The binder covers a surface made of a helix and the loops beside it, where aromatic side chains lie among charged ones and stretches of backbone are open to hydrogen bonding. This surface belongs to a bacterial HicB family antitoxin from a type II toxin-antitoxin system, and the binder is a nanobody (VHH).

Target sequence: MRESDRYVKVVSWSEEDGCYVGMAPGLFSGGCHGDDQQAVFDELVQIVEEWIAHFNSRGEPLPPPTSGRIEQLLHLPAAE

Starting nanobody: EVQLVESGGGLVQAGGSLRLSCVASGITIANDIMAWYRQPPGNERDWVATIGKGATRHADSVKGRFTVSRDNAKNTLYLQMNSLEPEDTATYYCWDDKSKIWGQGTLVTVSS

Backbone model:
């Protein structure tokens, strides 16, 4: 299990932009985008890994893990 | 030779705004992970904000007040600082993760 596995990664279609958007809520704002959903997810994984490496190399604490908290991060009602 | 040069610091009253610049030479910064740090007088250097390709994150203490951004055409990193407080008084430094260099710093003093 990689440190990056502890951070939720989301890819969704954006009607406004006409493309797929990759985001990591709770880790950073923004992300990546493109026309190929799988390619966007692969790029998003790389971006998350680069950011974790940045915090580690600077000796800064990693942002709090987000895995298991996706409903809270997206402000969705709890599923019944 | 890679060099980062910060500017835009100065004396400002609480509630005011400043925009810091970090101009890079000898390297193109468009896709680099770059960060702002600050060192309050007599204290350690603290992380303020990070920007990467398409993504940003800010420290909780400055979230909503400070905004990191980058202008690729000018090879320049920015920090827009609004609603400044005396606790924001520090020397501000930029950092480039790829080249592992610091700028010289720019002093920001916020008076009440």
């Amino acid at each position: 299990m990689r440190e990056s596995d502890r951070y939720v990664k989301v890819v969704s279609w954006s009607e406004e932009d006409g493309c797929y958007v990759g985001m990591a809520p709770g880790l950073f704002s923004g992300g990546c985008h493109g026309d190929d959903q799988q390619a966007v997810f692969d790029e998003l994984v790389q971006i998350v890994e680069e950011w974790i490496a940045h915090f580690n190399s600077r000796g800064e604490p990693l942002p709090p893990p987000t895995s298991g908290r996706i409903e809270q991060l997206l402000h969705l009602p709890a599923a019944e | 030779e890679v060099q980062l040069v910060e500017s835009g610091g100065g004396l400002v009253q609480a509630g005011g705004s400043l925009r810091l610049s970090c101009v890079a030479s000898g390297i193109t910064i468009a896709n680099d992970i770059m960060a702002w740090y600050r060192q309050p007088p007599g204290n350690e250097r603290d992380w303020v904000a990070t920007i990467g390709k398409g993504a940003t994150r800010h420290a909780d203490s400055v979230k909503g007040r400070f905004t990191v951004s980058r202008d690729n055409a000018k090879n320049t990193l920015y920090l827009q600082m609004n609603s400044l407080e005396p606790e924001d008084t520090a020397t501000y430094y930029c950092w480039d993760d790829k080249s592992k260099i610091w700028g010289q710093g720019t002093l920001v003093t916020v008076s009440s």

Residues are numbered sequentially along each chain, with no antibody numbering scheme. All structures and binding changes here are computed, and none has been measured. Each step makes one or more mutations in the nanobody and is compared with the best design so far.

Problem: In CDR2, R57 hydrogen-bonds to the backbone of target G26 and L27 and lies against target W51, F55 and P63. What does R57M do?

Solution: The mutation is computed to be unfavorable. Methionine keeps the nonpolar contacts but cannot donate the hydrogen bonds, which suggests that arginine's polar tip matters.

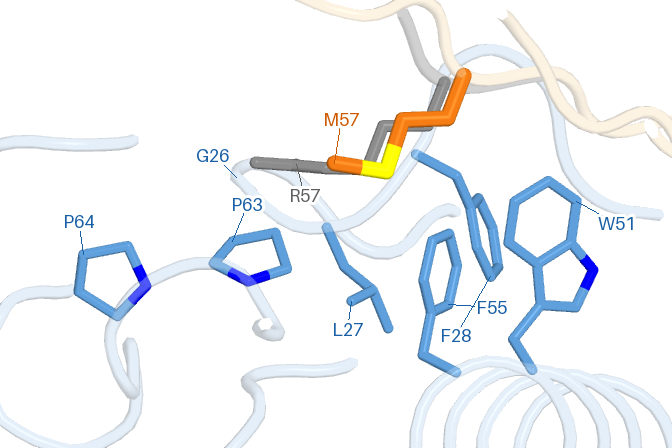
R57M near target G26, L27, W51, F55 and P63, with the old side chain gray, the new one orange and the target blue. In every panel, a dashed line is a polar contact in that particular model; the description keeps to bonds found in a majority of the models.

Problem: D97, in CDR3, rests against target H54 and hydrogen-bonds to it. How does D97T fare?

Solution: It is computed to be unfavorable. Threonine keeps both interactions, so the contacts do not explain the loss. Aspartate's negative charge may suit the neighborhood of target H54 and R58.

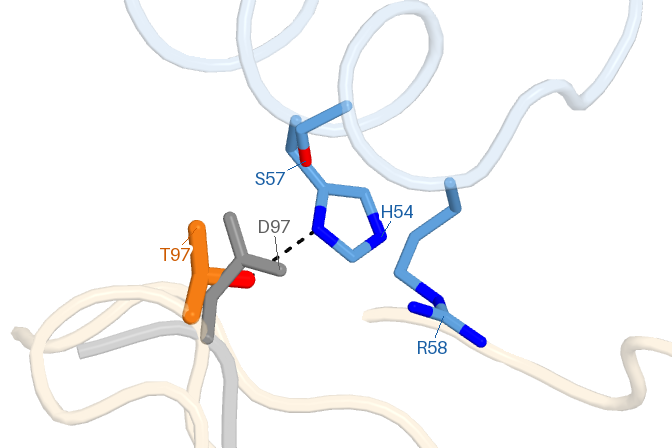
D97T beside target H54, S57 and R58.

Problem: I33 in CDR1 touches target E50, W51 and H54, while in CDR3, W95 meets target R58 and D97 bonds to target H54. What follows from I33F/W95Q/D97Y?

Solution: This step is computed to be strongly unfavorable, and the nanobody can no longer be placed reliably. Two added rings may crowd the helix, but no single mutation can be blamed.

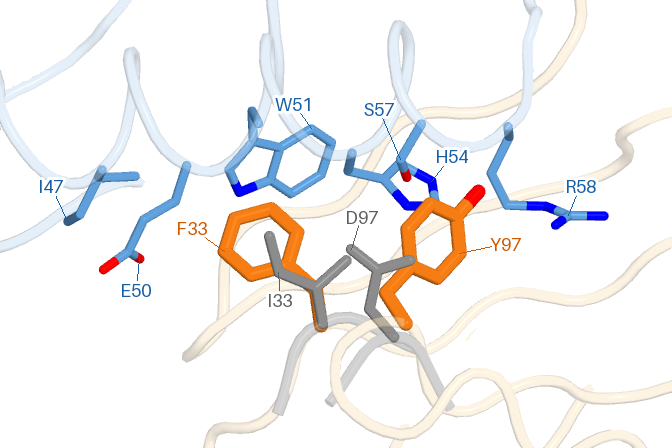
I33F and D97Y overlaid on the earlier pose, near target E50, W51, H54 and R58.

Problem: R57 reaches past target W51 and F55 to bond with the loop backbone. What happens with R57W?

Solution: The change is computed to be highly unfavorable, leaving the binding mode uncertain. A broad, rigid ring probably cannot follow arginine's path or replace its hydrogen bonds.

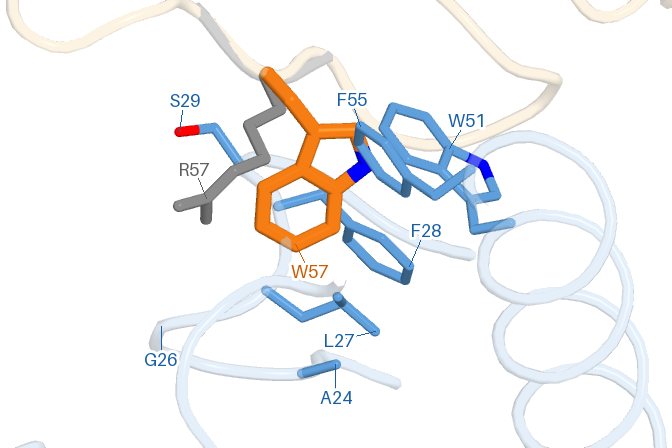
R57W overlaid on the earlier pose, among target G26, L27, W51 and F55.

Problem: G52 in CDR2 grazes target W51, R57 bonds to target G26 and L27, and D97 to target H54. What is the effect of G52A/R57V/D97L?

Solution: The combination is computed to be very unfavorable, and no dependable complex emerges. Valine and leucine cannot make the polar contacts they displace, a likely cause, though the three effects are not separated.

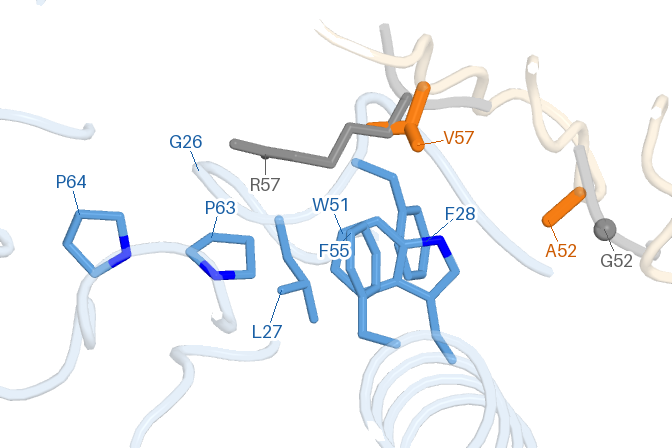
R57V and G52A near target G26, L27, W51 and F55.

Problem: I33 lies on the target's helix, R57 bonds to its loop, and D97 to its H54. How does I33L/R57P/D97T compare?

Solution: Together they are computed to be strongly unfavorable, with no trustworthy placement. D97T already carries a predicted cost, and proline removes arginine's bonds and may distort CDR2.

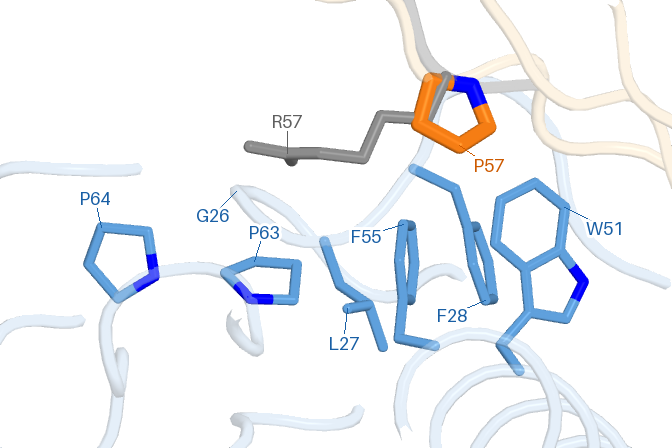
R57P overlaid on the earlier pose, near target G26, L27, W51 and F55.

Problem: G52 has no side chain and only brushes target W51. What does G52L do?

Solution: The mutation is computed to be about neutral and is not kept. Leucine meets target E50 and W51, and the binder's K53 gains target I47. However, binder I33 loses target E50 and W51, and binder W47 loses target F55, so gains and losses plausibly cancel.

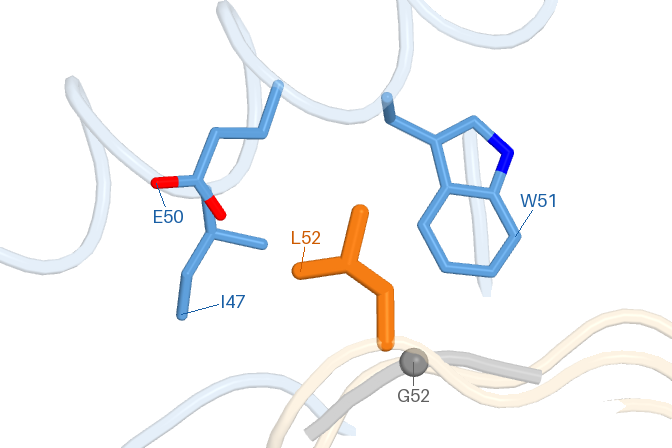
G52L beside target I47, E50 and W51.

Problem: A35 in CDR1 skims target H54, G54 in CDR2 shares a backbone hydrogen bond with target G31, and R57 bonds to target G26 and L27. What comes of A35V/G54I/R57T?

Solution: This set is computed to be unfavorable. Valine adds little, while isoleucine keeps the backbone bond and gains contact with target F28, G31 and I47. Threonine loses the loop bonds and target P63. Binder T50 also leaves target H54 for F55, and binder I33 loses target W51. The missing hydrogen bonds may outweigh the added packing.

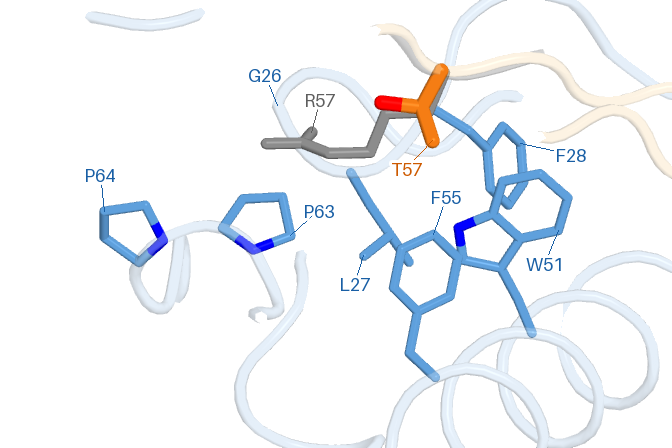
R57T near target G26, L27, W51, F55 and P63.

Problem: D97 offers target H54 a small, acidic hydrogen-bond partner. What about D97W?

Solution: Tryptophan is computed to be unfavorable here. It spreads over target A53, H54 and S57, and binder K53 sits closer against target E43, but the bond to H54 is gone. As with threonine, losing the charge may also matter.

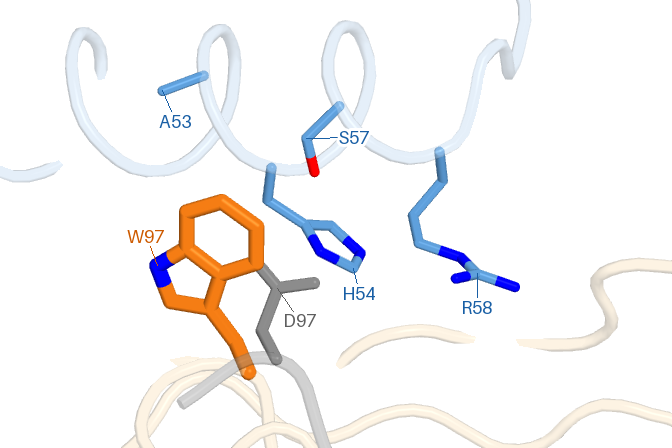
D97W beside target A53, H54, S57 and R58.

Problem: T56, in CDR2, pairs with target S29 through a backbone hydrogen bond. What does T56F change?

Solution: The mutation is computed to be favorable and joins the best design so far. The backbone bond remains, and the ring now lies against S29, probably burying more surface along the paired backbones.

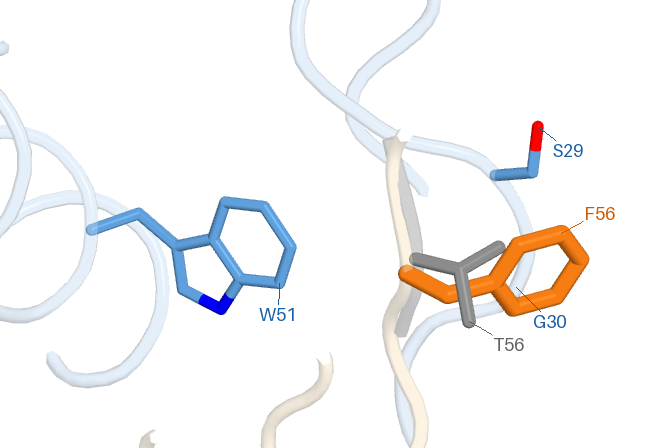
T56F near target S29, G30 and W51.

Problem: I33 sits against target E50, W51 and H54. How does I33M fare?

Solution: Methionine is computed to be favorable and is carried forward with F56. It touches W51 and H54 but no longer E50, so the contacts alone do not explain the gain. A flexible, unbranched chain may settle more easily against the two rings.

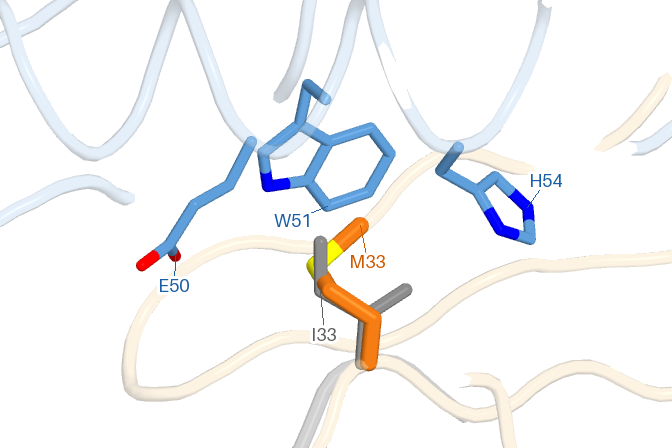
I33M beside target E50, W51 and H54.

Problem: G52 grazes target W51, G54 pairs with target G31, and D97 bonds to target H54. What results from G52A/G54A/D97L?

Solution: The trio is computed to be highly unfavorable, and its position on the target is unresolved. Losing aspartate probably contributes, and replacing both glycines may strain CDR2.

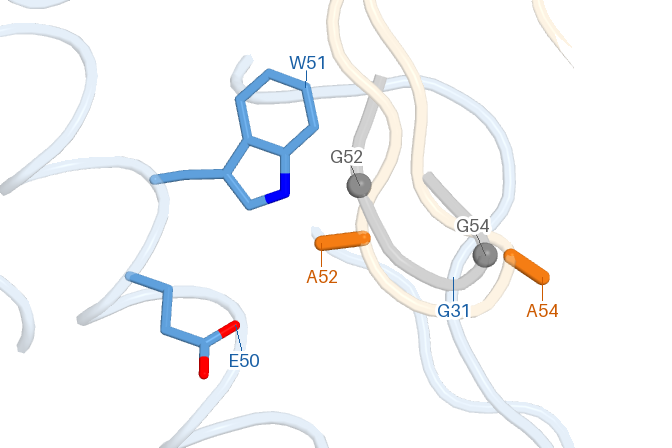
G54A and G52A near target G31, E50 and W51.

Problem: T50 in CDR2 touches target W51 and, like D97, hydrogen-bonds to target H54. F56 covers target S29. What does T50I/F56Y/D97K do?

Solution: This step is computed to be strongly unfavorable. Tyrosine keeps phenylalanine's contacts, but isoleucine lies against target W51 and F55, and lysine hardly reaches H54. Although binder W95 gains contact with H54, binder W47 loses target F55 and binder W102 loses target R58. Stripping the histidine of its hydrogen bonds and adding positive charge near R58 are likely causes.

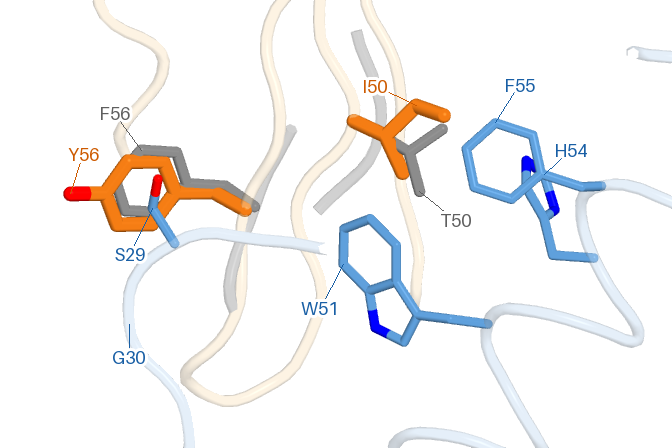
F56Y and T50I near target S29, W51, H54 and F55.

Problem: F56 lies on target S29, R57 bonds to target G26 and L27, and D97 to target H54. What follows from F56S/R57V/D97S?

Solution: Shrinking all three is computed to be very unfavorable, with no credible docked arrangement. Too many supports probably disappear at once.

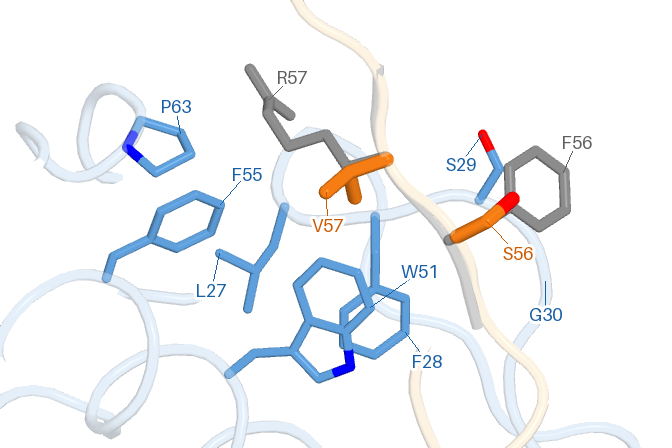
R57V and F56S overlaid on the earlier pose, near target L27, S29, W51 and F55.

Problem: F56 meets target S29 with both backbone and ring. What does F56S do alone?

Solution: By itself it is computed to be unfavorable. The backbone bond survives but the packing vanishes, supporting the idea that the ring supplies the benefit of T56F.

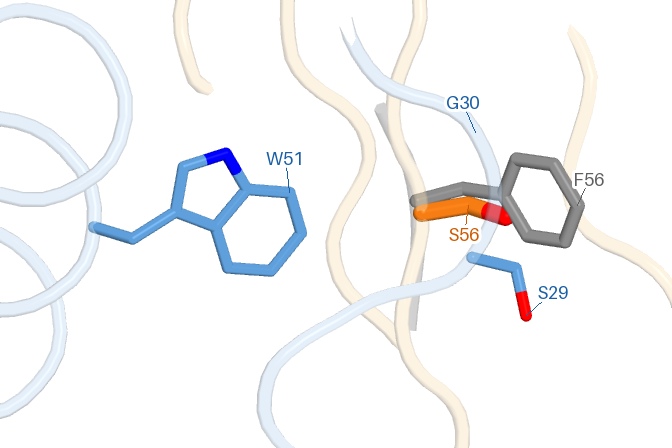
F56S near target S29, G30 and W51.

Problem: A55 in CDR2 nestles against target F28 and W51, F56 covers target S29, and D97 bonds to target H54. How does A55I/F56M/D97L compare?

Solution: The set is computed to be strongly unfavorable, and the complex cannot be modelled with confidence. Isoleucine may be too large for its site, but the simultaneous loss of the ring and the aspartate leaves the cause open.

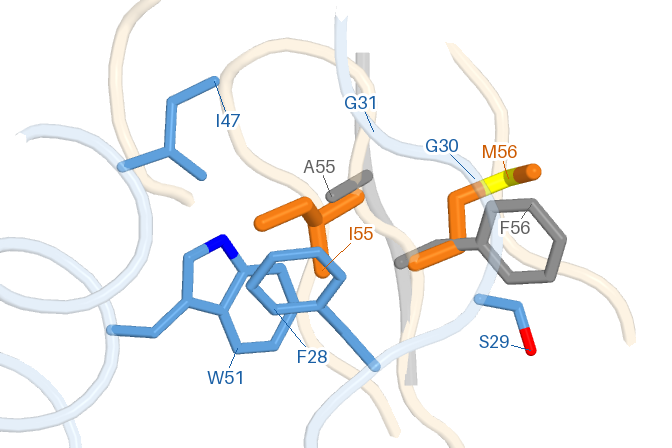
A55I and F56M overlaid on the earlier pose, near target F28, S29, I47 and W51.

Problem: G52 brushes target W51, A55 touches target F28 and W51, and S99 in CDR3 has no lasting target contact. What comes of G52Y/A55T/S99G?

Solution: The combination is computed to be favorable and becomes the best design so far. Tyrosine lies across target I47, E50 and W51. Threonine meets target F28, G31, I47 and W51 and hydrogen-bonds to W51. Glycine stays clear of the target, and binder M33 now reaches target E50. Fuller packing around W51 is a plausible reason, though no mutation is tested alone.

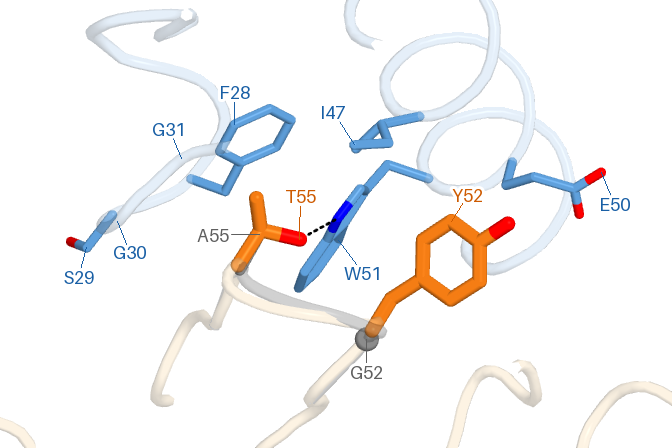
A55T and G52Y among target F28, G31, I47, E50 and W51.

The best design overall carries I33M/G52Y/A55T/T56F/S99G. Its interface is modelled with confidence, and its predicted binding is far better than the starting nanobody's.

Final nanobody: EVQLVESGGGLVQAGGSLRLSCVASGITIANDMMAWYRQPPGNERDWVATIYKGTFRHADSVKGRFTVSRDNAKNTLYLQMNSLEPEDTATYYCWDDKGKIWGQGTLVTVSS

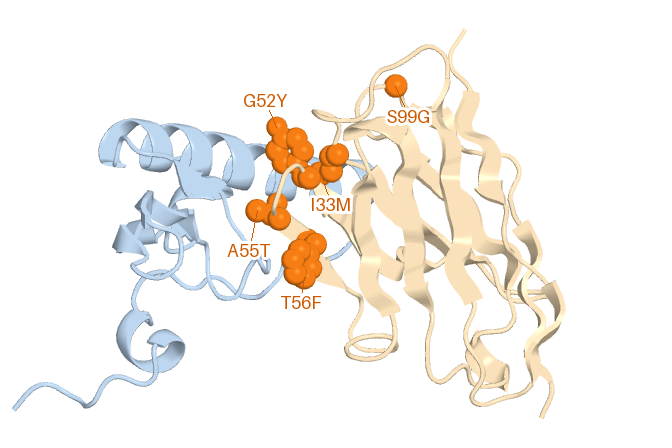
The final complex, with the target pale blue, the binder pale orange and side chains that differ from the start as orange spheres.

The predictions favor a binder that surrounds target W51 while preserving the polar contacts around it. They favor flexible methionine at binder position 33 and, as a pair tested only together with S99G, tyrosine at 52 and small, polar threonine at 55. Binder positions 54 and 56 pair with the backbone of target G31 and S29, and 56 does best with an aromatic ring.

Arginine is preferred at binder position 57, where it bonds to the target's loop backbone, and aspartate at 97, which shares target H54 with binder T50. The models also retain the salt bridge from binder K53 to target E43, binder W47 against target F55 and E60, and binder Y37, W95 and W102 around target R58, though none of these is tested singly. The predictions argue against replacing R57 or D97, shrinking F56, and adding bulk at the expense of existing hydrogen bonds.